Nanobody mutations at a helical site on SUTH_00263

How can a binder grip a surface where small side chains and accessible backbone lie among charged residues? Small residues offer little to wrap around, while polar groups are costly to bury without a partner. This is the problem posed by a patch of helices and loops on the bacterial UPF0235 protein SUTH_00263, approached here with a nanobody. All structures and binding effects are computed rather than measured, and may be mistaken.

Target sequence: MTWLTADDQGVTLRLHIQPGAKKTEAVGLHGEALKIRLAAPPVDGKANACLIAFLADRLGVARAAVSLVSGESSRAKRVRVCGVDRTSVAGAFPIHH

Starting nanobody: EVQLLESGGGLVQPGGSLRLSCAASGFTISKHNMYWVRQAPGKGPEWVSTIFKDDNTIYYADSVKGRFTISRDNSKNTLYLQMNSLRAEDTAVYYCAKRGARESKSSSGYRGQGTLVTVSS

A model of the two together, with the target as the first chain:
């Protein structure tokens, strides 16, 4: 998985974000990133908050375990999730080419 | 105390079936995303299937799609994996796993000791 880097403490996700959708969902790949549609406007940090909540819910972790590493105002984002491993992420987002 | 206990493994011929059980205690399985993960001898862990808590969404690894079925019985607080059309490459220790609760540092989201499935002629 090109969008996933794992270590002993957690994972780092490379994401492509599409705000303004009707439903928040992972929808495949955008280049080497995981593409996620967000049911949130692209304003006032609402898209980032929606993304954090979605990832926490799908991965079964507290929101505090999810942090934005880069791309706060960009569609290309890197997100760190602590307390999960590669198999947990594969099970939450089973995306294939 | 959160505990998961897998059972139902054994020796089966190719093409056979087994049903694995995962008895949960210390939490309610319907309130959490639940997983089956397997580890073949000498290999790293491989995700098998997920059942999500709120929308009951179910995913399968491509290697098991159409052959395996995940389910749960909330009255028994038990997760199941029905395995049909078993193949030699399905030989592994099977674990059920939980995410979303406070986690022990000794595991990545609570899993049991596993149950061995051996598929051999």

Numbering runs sequentially along each chain, without an antibody scheme, and residues are the binder's unless labelled as the target's. Initially, N33 in CDR1 hydrogen-bonds to the backbone of target D57 and R58. In CDR2, T50 bonds to the backbone of target G91 and K53 pairs with target D57, while framework W47 covers target T87, A90, G91 and P94. Each mutant is made from and compared with the reference, the best design so far.

1. H32N/G109Y reduces predicted binding. Position 32 in CDR1 has no lasting contact as either residue, and the new tyrosine in CDR3 only grazes target S88, where glycine made no steady contact. These contacts do not explain the decline.

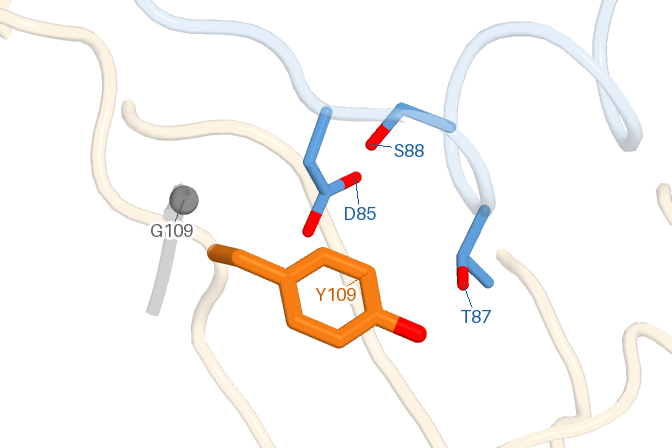
G109Y near target D85, T87 and S88, with the old side chain gray, the new one orange and target residues blue. These views use one predicted model apiece and draw its polar contacts as dashes; some don't hold up in repeat predictions, and the text doesn't count them.

2. With Y59V/R99T, the modelled interaction gets weaker. Valine keeps the CDR2 contact with target P94. In CDR3, however, R99 had a salt bridge to target D85 and a hydrogen bond to target S88, whereas threonine simply rests against target L59 in a shifted pose. Losing those bonds may matter, but the two mutations cannot be separated.

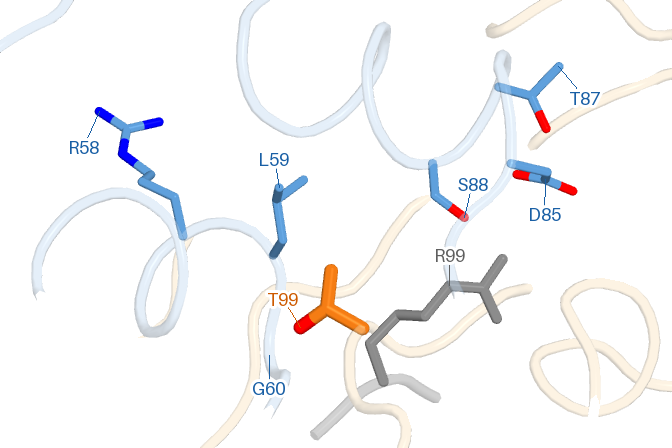
R99T with target L59, G60, D85 and S88.

3. R99M/A101F is expected to be a much stronger binder and becomes the reference. Methionine gives up arginine's polar bonds and lies against target S88, G91 and A92, where a flexible, nonpolar chain plausibly suits the small helical residues. The binder repositions, and the backbone hydrogen bond of G100 moves from target G60 to target L59. A101 only brushed target G60 and F101 has no stable contact in this model, yet the gain belongs to the pair.

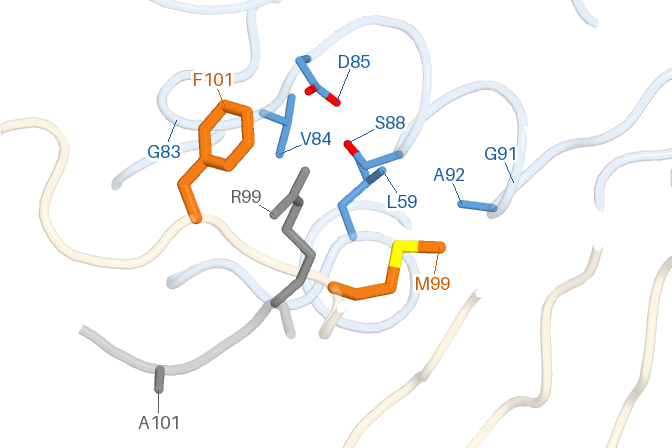
R99M/A101F with target G83, V84, D85, S88, G91 and A92.

4. G109P improves predicted binding and is carried forward. Proline makes only glancing contact with target D85, where glycine had no steady partner. So little contact hardly explains the gain; proline may instead help by restricting the CDR3 backbone.

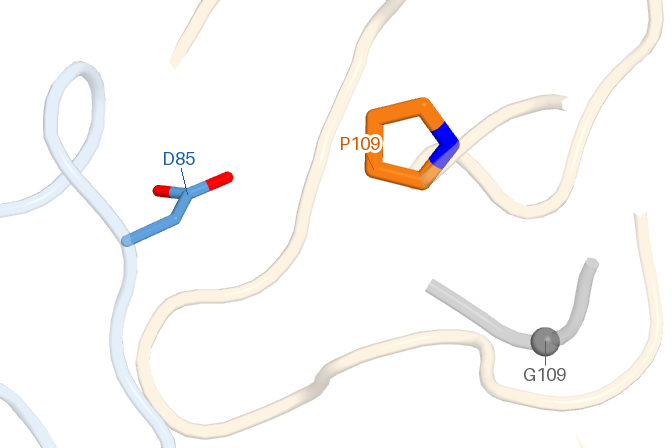
G109P beside target D85, with the old binder laid onto the new pose.

5. For M99Q/R102P, the predicted effect is strongly negative. In the reference, M99 now meets target L59, G91 and A92; glutamine keeps only the first and adds a hydrogen bond to the backbone of target S88. Further along CDR3, proline removes R102's bond to the backbone of target D8 and its contact with target V84. Either loss could be responsible, as could the disappearance of G100's backbone bond.

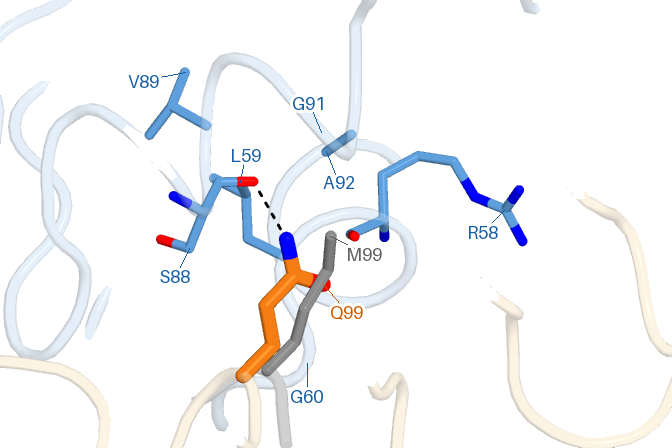
M99Q among target L59, S88, G91 and A92.

6. G100T is far inferior by the score. Glycine's main-chain hydrogen bond with target L59 gives way to a faint touch on target G60. Glycine can adopt backbone angles that are difficult for a branched residue, so the loop probably needs that freedom, or simply the space.

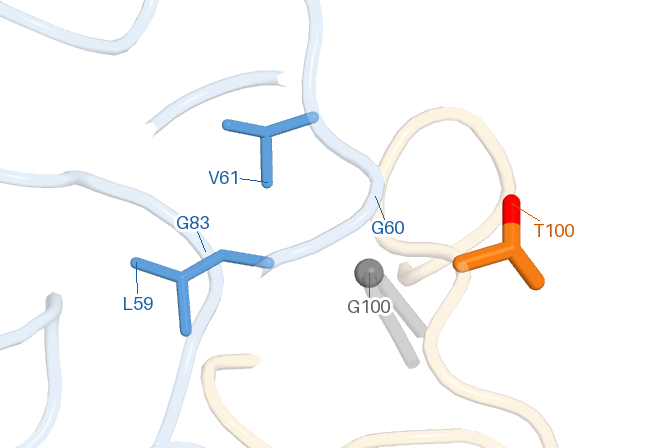
G100T near target L59, G60, V61 and G83.

7. M99L sharply reduces predicted binding. Leucine retains target A92 but trades target L59 and G91 for target S88, and N33 loses its bond to the backbone of target D57. Since this mutation stands alone, it suggests that being nonpolar is not enough here: methionine's slender, unbranched shape seems to matter.

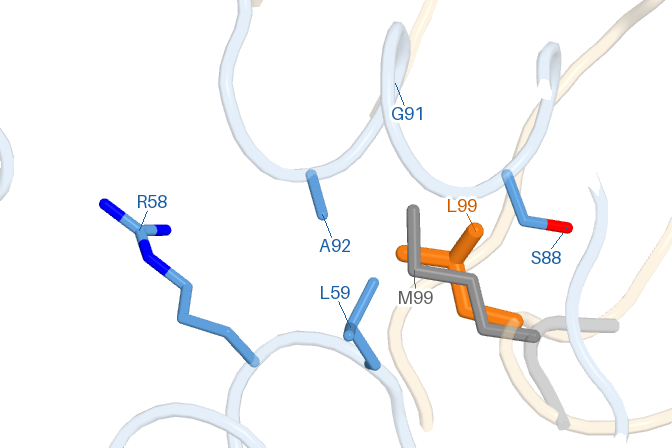
M99L with target L59, S88, G91 and A92.

8. F52Q is expected to be a weaker binder. The CDR2 ring lay against target R58 and A92, while glutamine scarcely reaches the arginine. Contacts gained elsewhere do not compensate. A broad aromatic face probably covers the arginine's long side chain and the alanine's methyl group better than an amide can.

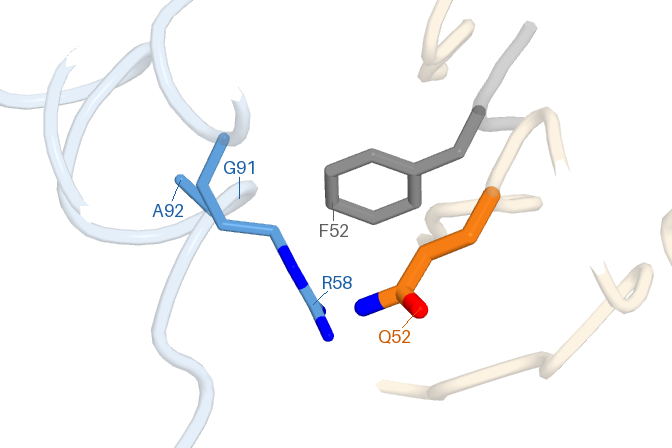
F52Q beside target R58, G91 and A92.

9. With Y35L/Y59F, the modelled interaction gets stronger, making this the reference. Leucine in CDR1 keeps tyrosine's contact with target S88, and F59 adds target A92 to its contact with target P94. Meanwhile F101 settles against target Q9 and G83, forming a backbone hydrogen bond with the latter, although G100 loses its own bond and M99 leaves target G91. Both mutations remove a hydroxyl, which may ease burial, but neither can be credited alone.

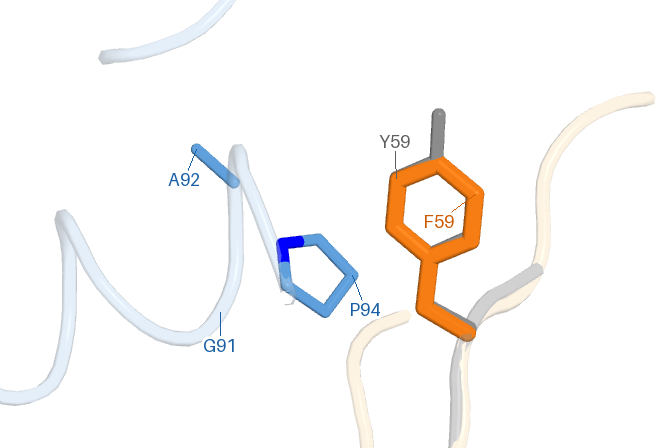
Y59F with target G91, A92 and P94.

10. M99F/P109Y has a large negative predicted effect. F99 contacts target S88, G91 and A92 but lacks methionine's contact with target L59, and Y109 lies more fully against target D85 than proline did. The binder shifts, separating W47 from target A90 and framework D62 from target H96. The larger rings may gain local contact at the expense of the wider fit.

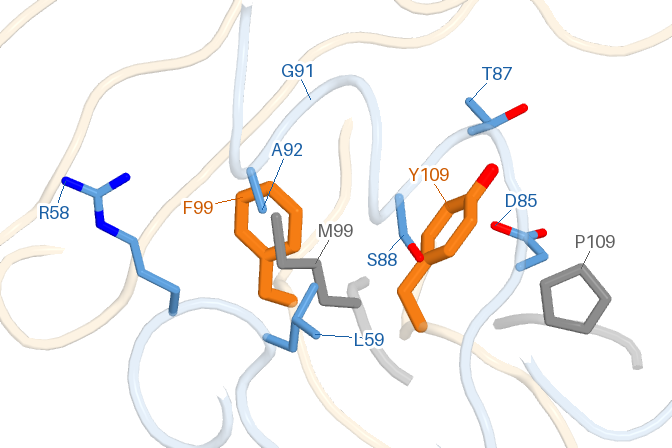
M99F/P109Y with target L59, D85, S88, G91 and A92.

11. N33I/F101G is expected to be a much weaker binder. Isoleucine cannot make asparagine's side-chain hydrogen bonds to the backbone of target D57 and R58. Glycine loses F101's contacts with target Q9, G83, V84 and D85, including the backbone bond. The pose also changes and K53's salt bridge breaks, so the cost cannot be assigned to one site.

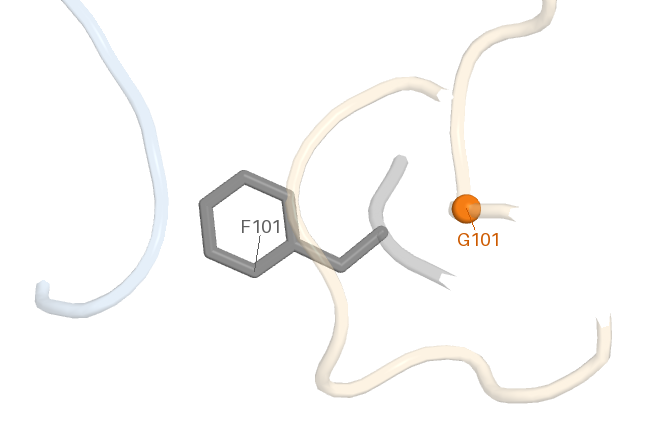
F101G with the old binder laid onto the new pose and no target residue close enough to draw.

12. F59Y/F101W leaves predicted binding essentially unchanged, and the reference stays. Tyrosine keeps target P94 but loses target A92. Tryptophan gives up target Q9 while preserving the backbone bond and the contacts with target G83, V84 and D85, suggesting that another aromatic residue can serve here. K53's salt bridge disappears too, so it may be dispensable.

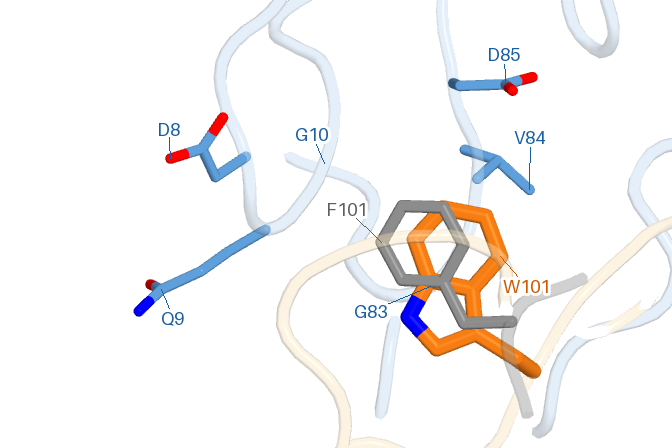
F101W near target Q9, G83, V84 and D85.

13. F52D makes the modelled interaction much weaker. Aspartate forms a salt bridge with target R58, replacing the ring's contacts with target R58 and A92. The binder moves, and D62 loses its hydrogen bonds to target H96 and H97. As with glutamine, a polar group seems a poor substitute for the ring, even when it finds an opposite charge.

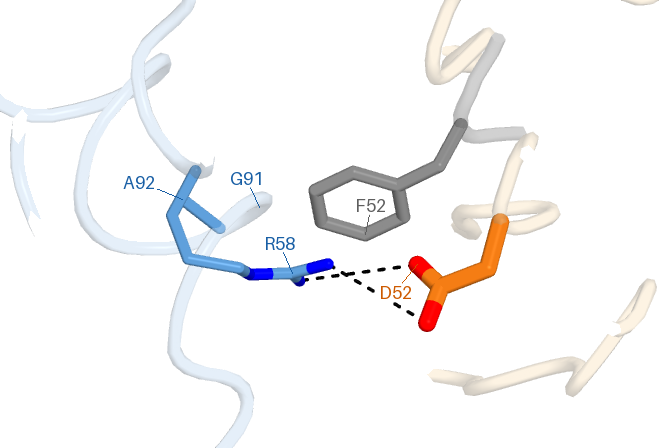
F52D beside target R58, G91 and A92.

14. T57L greatly reduces predicted binding. Both threonine and leucine at this CDR2 position merely skim target R58, so local contacts do not explain the result. Elsewhere, D62 loses contacts with target H96 and H97 and F101 leaves target Q9, hinting at an indirect effect.

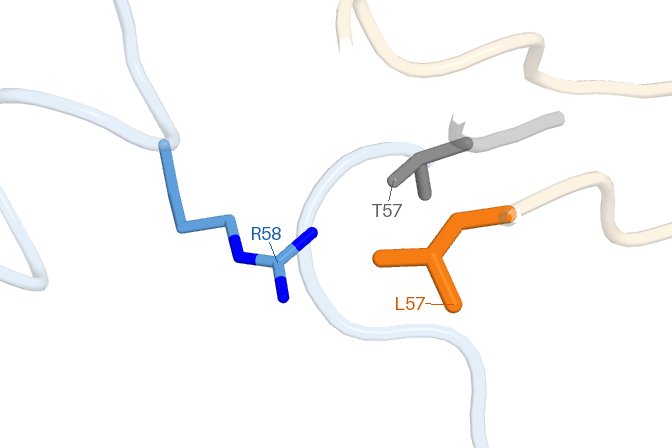
T57L next to target R58.

15. M99F/F101G is far inferior by the score. F99 keeps methionine's partners, target L59 and A92, and adds target S88, but G101 has no lasting contact. In the altered pose, W47 and D62 also lose interactions. A ring at 99 apparently cannot make up for removing the one at 101, and may itself be disruptive.

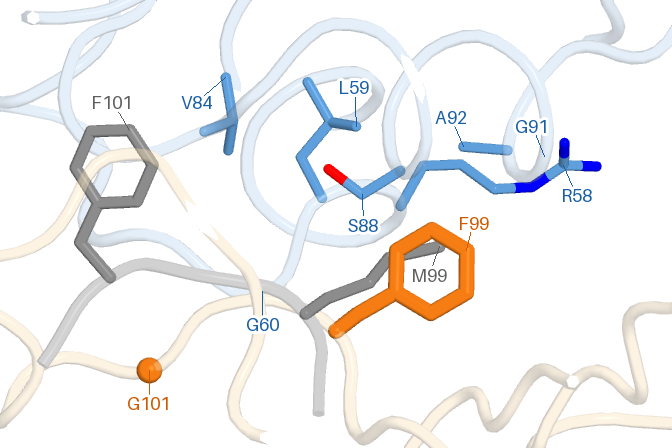
M99F/F101G with target L59, V84, S88 and A92.

16. For M99R/F101G, predicted binding is greatly reduced. Arginine exchanges target L59 and A92 for target S88 without recovering its original salt bridge. Glycine abandons the patch around target G83 and only brushes target G60 and V61. F101G again accompanies a large decline, which implicates it without isolating it.

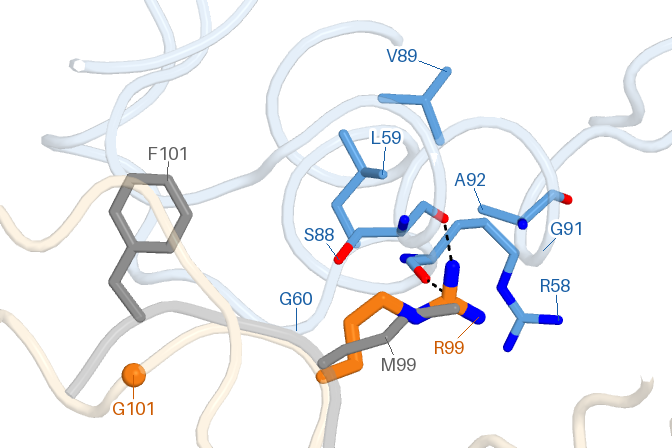
M99R/F101G with target L59, G60, S88 and A92.

17. P109N has a neutral predicted effect, and proline is retained. Its marginal contact with target D85 disappears, while S107 comes to rest against that residue. Asparagine's equal showing argues against proline's rigidity being essential; replacing a very flexible glycine with a modest side chain may suffice.

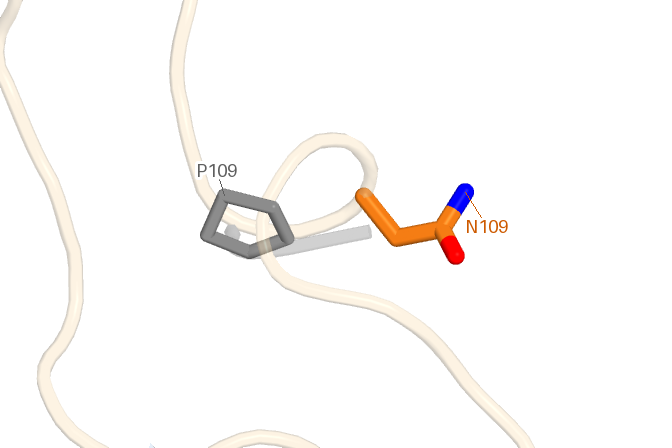
P109N near target D85, with the old binder laid onto the new pose.

18. With L35N/M99L, the modelled interaction gets much weaker. N35 loses leucine's contact with target S88 and hardly reaches target T87, while L99 meets target S88 in place of target L59 and A92. The binder shifts, costing D62 and F101 some contacts. M99L was already damaging alone, so the share due to L35N is uncertain.

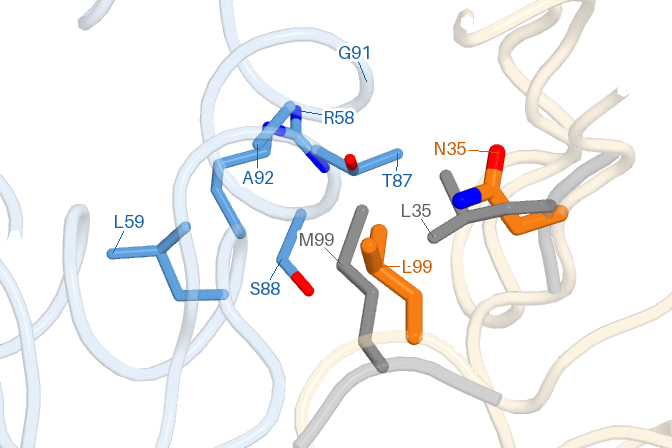
L35N/M99L with target L59, T87, S88 and A92.

The best design carries Y35L/Y59F/R99M/A101F/G109P. It is expected to be a much stronger binder than the starting nanobody, and its interface is predicted with confidence.

Final nanobody: EVQLLESGGGLVQPGGSLRLSCAASGFTISKHNMLWVRQAPGKGPEWVSTIFKDDNTIFYADSVKGRFTISRDNSKNTLYLQMNSLRAEDTAVYYCAKMGFRESKSSSPYRGQGTLVTVSS

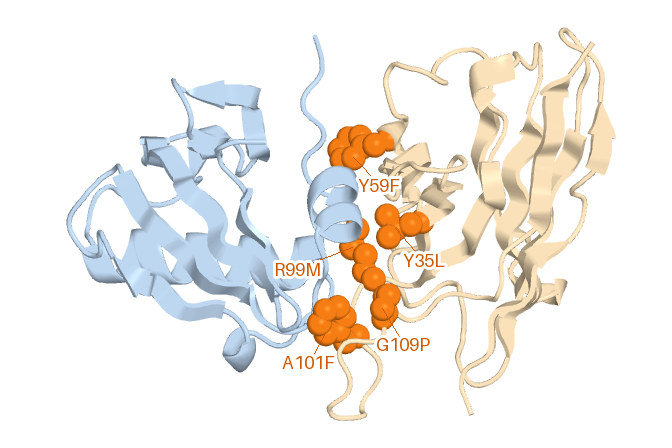
The final complex, with the target pale blue, the binder pale orange and side chains that differ from the start as orange spheres.

For this target, the predictions favor well-fitted nonpolar side chains supported by hydrogen bonds to the target's backbone. In CDR3, that means methionine at 99 against target L59 and A92, glycine at 100, and phenylalanine or tryptophan at 101 along target G83 to D85. In CDR2, F52 covers target R58 and A92, and an aromatic residue at 59 joins framework W47 on target P94. Leucine suits position 35, though it arrived with a second mutation, and proline or asparagine serves at 109.

The favored model also keeps N33 and T50 bonded to the target's backbone, D62 bonded to target H96 and H97, and K53 and D54 paired with target D57 and R58, respectively, although none of these positions is tested alone. The predictions discourage leucine at 99, and less directly polar or aromatic residues there. They also weigh against threonine at 100, glycine at 101, leucine at 57 and polar replacements for F52, even one that adds a salt bridge.